# Substitutions in a minibinder against a bacterial MarR-family transcriptional regulator

Target sequence: MRKPKGGDHVDDVLAQWQNVRPEGDASPMAIFTRVYRLSKYLNRRIADVFRKHGLHDGEFDLLATLYRSGQPQGLTPNALRHAAVLSSGAMTNRLDRLEAAGLIQRVPNPDDRRSLLIRLTVQGQTVLLGCLDEYLATLDGVQAPLDKEQRQALASGLRVLLRTLEEQGDD

Starting binder: VDFLSFSASSSGGSSEEDQRDFLEVLELAKQYINKGPMRPRILKNIIALEKKRTKDPELRKGYSEIAELVDEASQQ

This is the structural model for those sequences.
Amino acid sequence: MRKPKGGDHVDDVLAQWQNVRPEGDASPMAIFTRVYRLSKYLNRRIADVFRKHGLHDGEFDLLATLYRSGQPQGLTPNALRHAAVLSSGAMTNRLDRLEAAGLIQRVPNPDDRRSLLIRLTVQGQTVLLGCLDEYLATLDGVQAPLDKEQRQALASGLRVLLRTLEEQGDD
Amino acid sequence: VDFLSFSASSSGGSSEEDQRDFLEVLELAKQYINKGPMRPRILKNIIALEKKRTKDPELRKGYSEIAELVDEASQQ
């Protein structure tokens, strides 16, 4: 079985499956094996960016959620959990570490004296915005081989898959 | 440019925390104007958010003045 010229490792994997199990349809691996491998490469590069800025696992998502909320006074813990992109597991521990690092603060909620609002400090904004710029530059470097139409088609297909899985309750 | 004349006191009953945040932003702006490494776009974003956060008219005026100084310095 000849692999496609100019292909990647997943082309080799698909060709091997076609050879050993020709009655099967391995074509779904074309998408999902690549998603898995891309996630591995991207996670390494993104983790390096976060580490350079002093951010641990999941902390960037929390800071970014606070910033993009458009709520200068901050969010309640429940609102933050609902708006976060990643799973809310260990959110309390992450908030404690971010507060100890001076990147967020908990302040009185003027609308509910028994609750607190979580908001970015000036230092938290500085760290977030510097990290965000480098994060976006990293993503743009990875997507550079794709033209505009390819980027839109890929994002659209991934949106359909992700929406479907989110509706089924898979995290 | 004279940062030393600005009063840190509040006329609108702003929290001590609001005044502390303002002084922190002022220090970042001084560092930028003295050729520090912060990019002016990041600094302007911080100023904009902190201005929205306070109702104290003196602090809001101060943030606007800092933003003008940063804009002027960025054109050098």

All structures and binding outcomes here were predicted by computer, not measured.

## Round 1

With I46->T and L49->I, the binder was, by the model's reckoning, far weaker than the template, the starting design. Both positions lay on binder helix 2, where I46 had rested against target Q125 and T126, and L49 against Q125. The variant had no reliable docked position. Threonine offers less nonpolar surface, and both new residues are β-branched, which may have spoiled the fit.

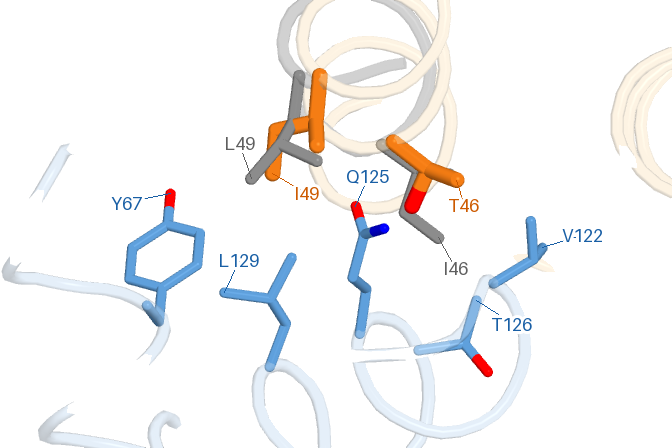
I46->T and L49->I near target Q125 and T126, with old side chains gray, new ones orange and target residues blue. Only one of the repeated predictions is pictured each time, with dashes for its possible hydrogen bonds; the description keeps to bonds found in a majority of the models.

## Round 2

E17->L, M38->T and R53->F were expected to weaken the complex greatly. In the template, E17 on helix 1 hydrogen-bonded to target Q105, loop residue M38 touched target T126, and R53 on helix 2 hydrogen-bonded to the target backbone at P72 and L120. Phenylalanine cannot donate such bonds, but with no trustworthy pose, the cause stayed uncertain.

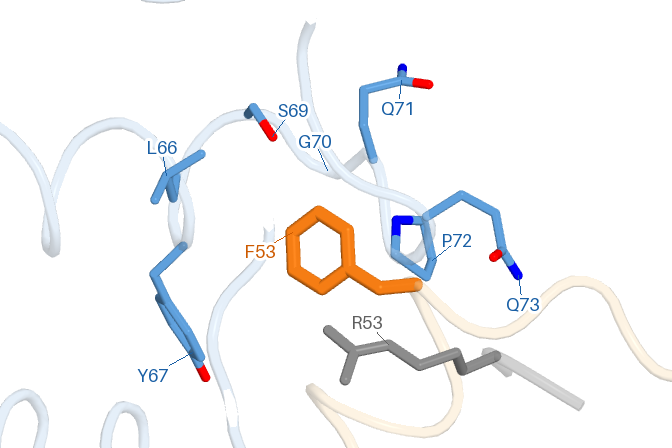
R53->F, laid onto the template's pose, near target P72 and Q73.

## Round 3

For N34->T, I46->T and L49->I, the predicted change in binding was a large decrease, again without a dependable pose. N34, on helix 1, had no lasting target contact, and replacing it did not make up for altering the pair beside target Q125.

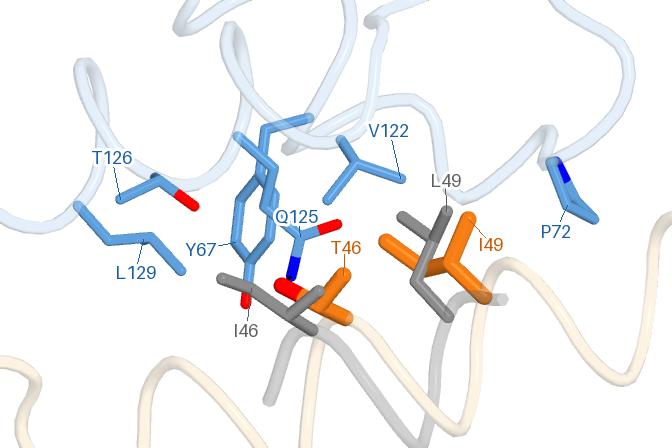
I46->T and L49->I with target V122, Q125 and T126.

## Round 4

The R41->H, I42->H, R53->Q variant was modelled as a much weaker binder and could not be placed with confidence. On helix 2, R41 had formed a salt bridge with target D133, and I42 had leaned on target L129. Histidine, mostly uncharged yet polar, probably suited neither role, while glutamine lacked the reach and charge of R53.

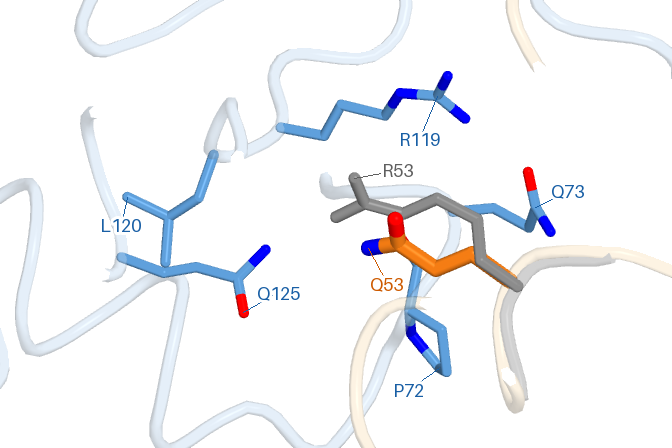
R53->Q, laid onto the template's pose, near target P72, R119 and L120.

## Round 5

E17->R, I46->L and K61->E were expected to destabilize the complex severely. No convincing pose emerged. Arginine reversed the charge facing target Q105, leucine reshaped the side chain against target Q125 and T126, and K61 on helix 3 had no regular contact to lose. Their effects could not be separated.

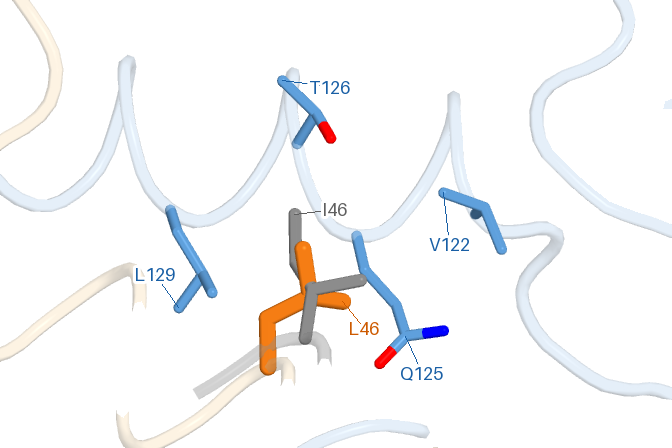
I46->L beside target Q125 and T126.

## Round 6

With D18->E, K35->G and L49->F, predicted binding increased, and this variant became the template. Where L49 had touched only target Q125, F49 also reached Y67, P72 and L120. The ring plausibly filled a largely nonpolar recess, though it was not tested alone. Positions 18 and 35 made no steady contact before or after.

Nearby, binder E50 gained a salt bridge to target R119, and K52 a hydrogen bond to the target G70 backbone. R53 settled against target Q73 but lost its bonds to the P72 and L120 backbone.

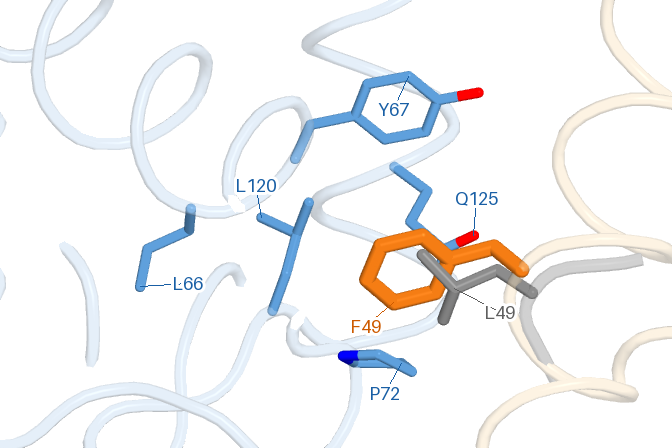
L49->F among target Y67, P72, L120 and Q125.

## Round 7

By the model's reckoning, F3->L and E17->L made a stronger binder, and both were carried forward. Loop position 3 stayed out of the interface. E17 had hydrogen-bonded to target Q105 and paired with target R119, whereas L17 simply lay against R119, perhaps using the arginine's aliphatic stem. Binder R53 recovered both backbone hydrogen bonds, while the new E50 and K52 bonds disappeared. The benefit may therefore have come from a reseating of the interface.

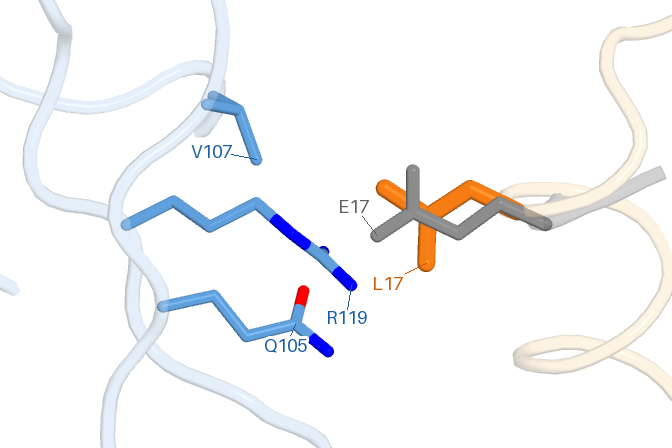
E17->L beside target Q105 and R119.

## Round 8

E24->K, M38->L and E50->D were expected to strengthen the complex, and all three entered the template. Position 24 on helix 1 still touched target V122, and position 38 still only grazed target T126. The shorter D50 kept the hydrogen bond to target Q125 but no longer reached V122, and binder R53 stopped resting on target R119. These contacts did not explain the gain.

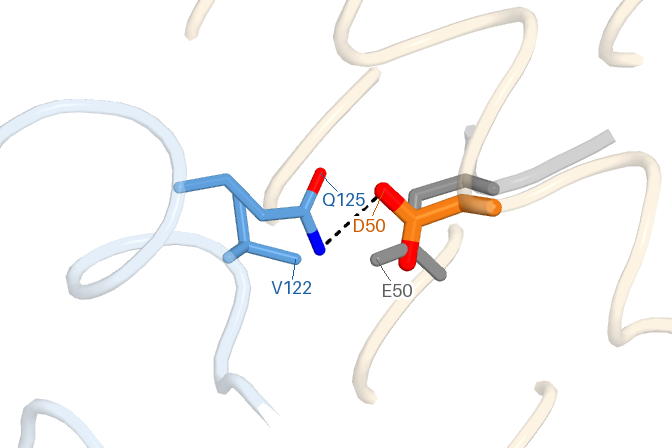
E50->D near target V122 and Q125.

## Round 9

For D21->E, K24->E and N34->H, the computed result was a decrease in binding, so the template stood. On helix 1, E21 preserved the aspartate's salt bridge with target R119 and its contact with V122. E24 also stayed on V122, and H34 made no lasting contact. Binder L17, R39 and R53 even added packing, so the contacts offered no clear reason for the decline.

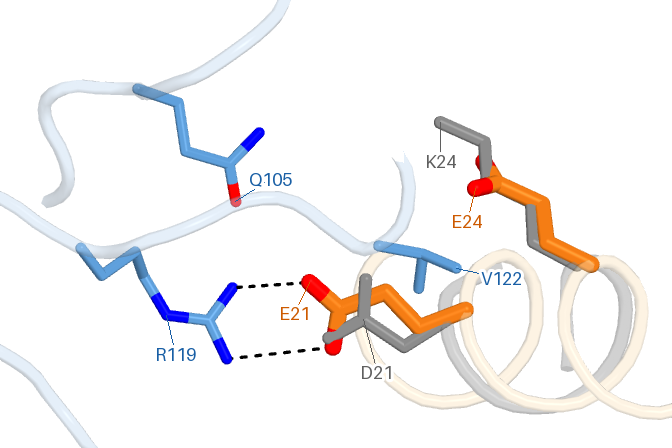
D21->E and K24->E near target R119 and V122.

## Round 10

The D50->E, K52->R, R53->K variant was modelled as far weaker than the template. E50 regained target V122, and R52 added a hydrogen bond to the target G70 backbone. K53 kept its bond to the target L120 backbone but lost the one to P72 and the packing on Q73, while binder D21 lost its salt bridge to target R119. Lysine may preserve the charge without replacing arginine's broad, multiply bonding head.

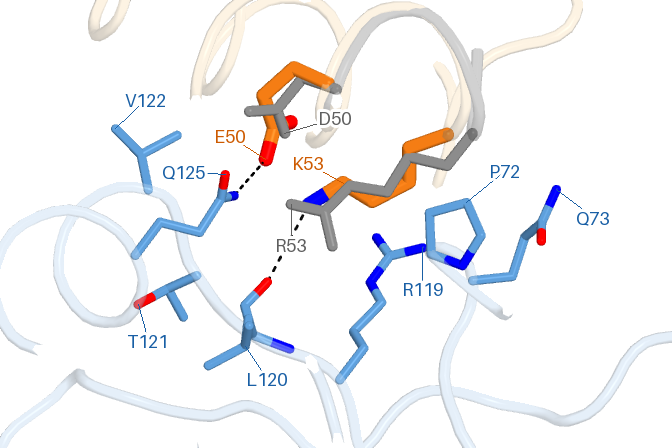
R53->K and D50->E near target P72, R119, L120 and Q125.

## Round 11

D21->K, V25->T and R53->W were expected to weaken the complex sharply, and no reliable pose was found. Each had a plausible cost. Lysine put a positive charge where D21 had paired with target R119, threonine added polarity where V25 had met target V122, and tryptophan was unlikely to reproduce the backbone bonds of R53.

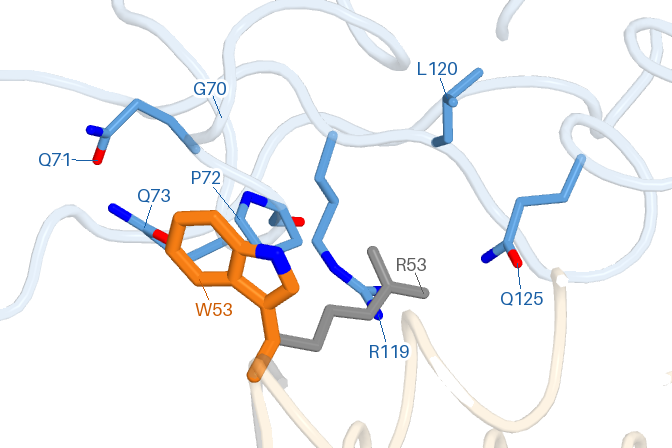
R53->W, laid onto the template's pose, near target P72, Q73 and L120.

## Round 12

With R39->Y and K52->R, predicted binding fell. Loop residue R39 had formed a salt bridge with target D133, which the neutral tyrosine only brushed. R52 likewise kept just a faint contact with target P72, where lysine had packed. The missing charge pair was the more obvious explanation.

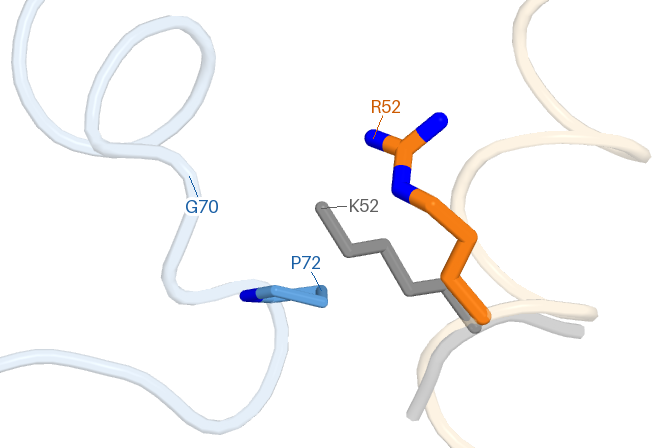
K52->R beside target G70 and P72.

## Round 13

By the model's reckoning, K24->E, L28->K and I46->K gave a far weaker binder, with no credible pose. K24 had touched target V122, L28 on helix 1 had skimmed V122 and T126, and I46 had packed on Q125 and T126. Two lysines in place of hydrophobic residues may have disrupted this patch or the packing between the binder's helices.

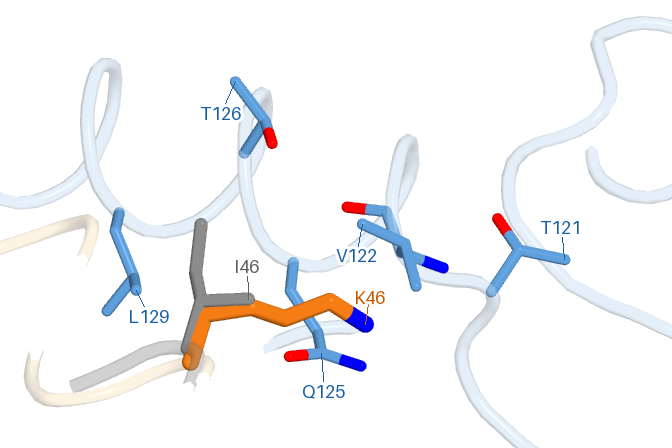
I46->K, laid onto the template's pose, near target Q125 and T126.

## Round 14

I42->W, F49->M and R53->D were expected to weaken the complex greatly, and the binder's placement became uncertain. Tryptophan may have been too bulky where I42 met target L129. Methionine removed the ring beside target Y67, and the short, acidic aspartate could not donate hydrogen bonds to the target backbone as R53 had.

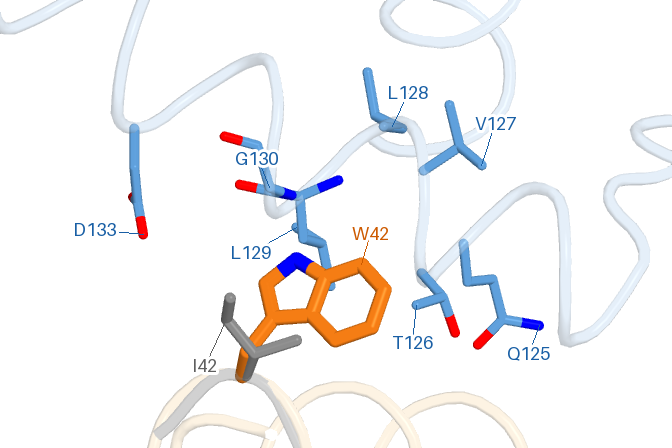
I42->W, laid onto the template's pose, near target L129, G130 and D133.

## Round 15

For L28->I, F49->R and R53->W, the prediction was a large drop in binding, with no well-defined pose. L28 had been marginal to the interface. Arginine, however, brought a charge to the site among target Y67, P72 and L120, and tryptophan replaced the neighboring anchor to the target backbone. Either could have been costly.

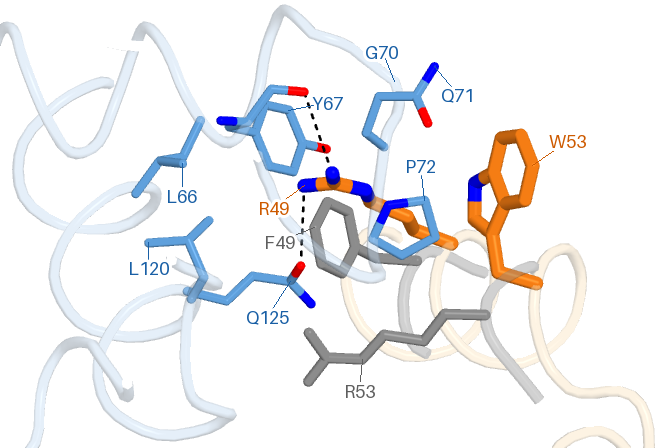
R53->W and F49->R near target Y67, P72, L120 and Q125.

## Round 16

The K24->E, K52->R variant was modelled as about as good a binder as the template, which was kept. E24 still lay against target V122 and R52 against target P72, suggesting tolerant positions. Unless the two effects cancelled, this pointed to D21->E or N34->H in round 9, and to R39->Y in round 12.

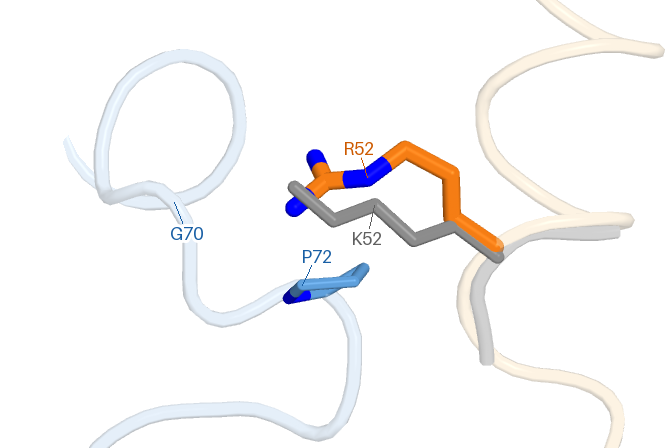
K52->R with target G70 and P72.

## Round 17

F49->M, D50->H and R53->V were expected to weaken the complex substantially. M49 retained target Y67, P72 and Q125 but lost L120, while H50 still hydrogen-bonded to Q125. V53 merely touched P72, without the arginine's backbone bonds, and binder K52 lost its contact with that proline. This end of helix 2 seemed to have loosened its grip.

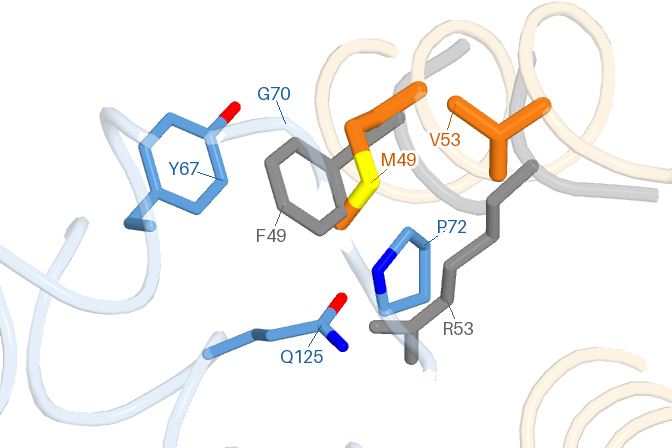
R53->V and F49->M near target Y67, P72 and Q125, with the template laid onto the new pose.

## Round 18

With I46->Q and D50->T, computed binding decreased steeply. Q46 stayed against target Q125 and formed hydrogen bonds to T126 and the V122 backbone. T50 kept the bond to Q125, and binder R53 regained packing on target R119. The extra hydrogen bonds may not have repaid the cost of burying a polar amide, though losing the charge at position 50 could also have mattered.

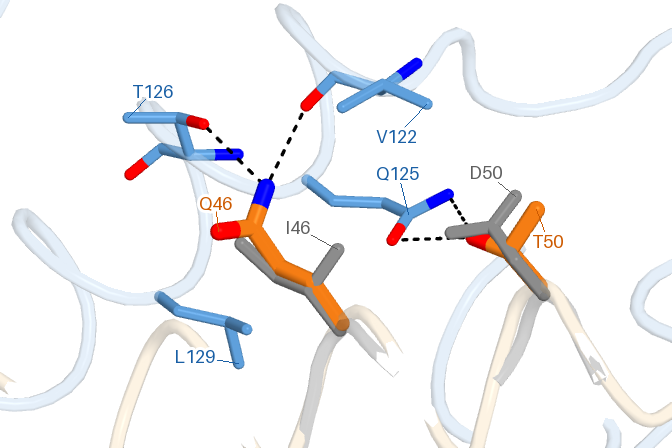
I46->Q and D50->T near target V122, Q125 and T126.

## The resulting design

The best design was the template from round 8: VDLLSFSASSSGGSSELEQRDFLKVLELAKQYINGGPLRPRILKNIIAFDKKRTKDPELRKGYSEIAELVDEASQQ

It carried F3->L, E17->L, D18->E, E24->K, K35->G, M38->L, L49->F and E50->D. It was predicted to bind far better than the starting design, through a confidently modelled interface.

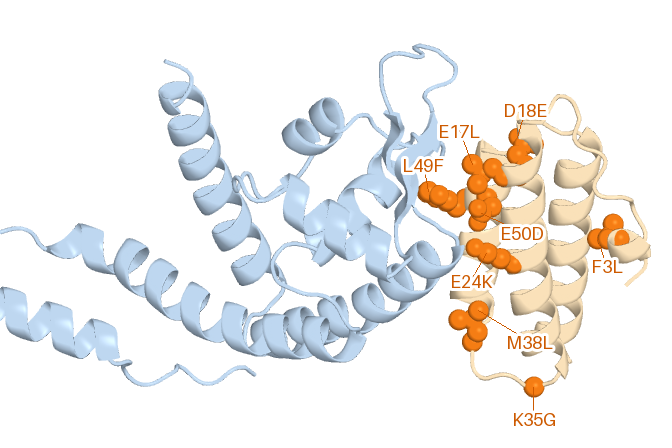
The final complex, with the target pale blue, the binder pale orange and side chains that differ from the start as orange spheres.

## What this target wants from a binder

The predictions favored a hydrophobic ridge on binder helix 2, with I42 on target L129, I46 on Q125 and T126, and an aromatic F49 among Y67, P72, L120 and Q125. Beside it, they favored arginine at position 53, reaching the target backbone at P72 and L120 despite the like charge of nearby R119. Every variant that replaced I42, I46, F49 or R53 was predicted to be far weaker, although each carried other substitutions too.

Around this core, the favored binder paired D21 with target R119 and R39 with target D133, and offered D50 as a hydrogen-bond partner for Q125. Nonpolar L17 and V25 rested on target R119 and V122, respectively. Binder positions 24 and 52 appeared more forgiving.

The predictions argued against polar or charged residues on the ridge, against removing either salt bridge, and against assuming that a similar side chain would do, such as leucine at 46 or lysine at 53. Added hydrogen bonds were no guarantee of better predicted binding.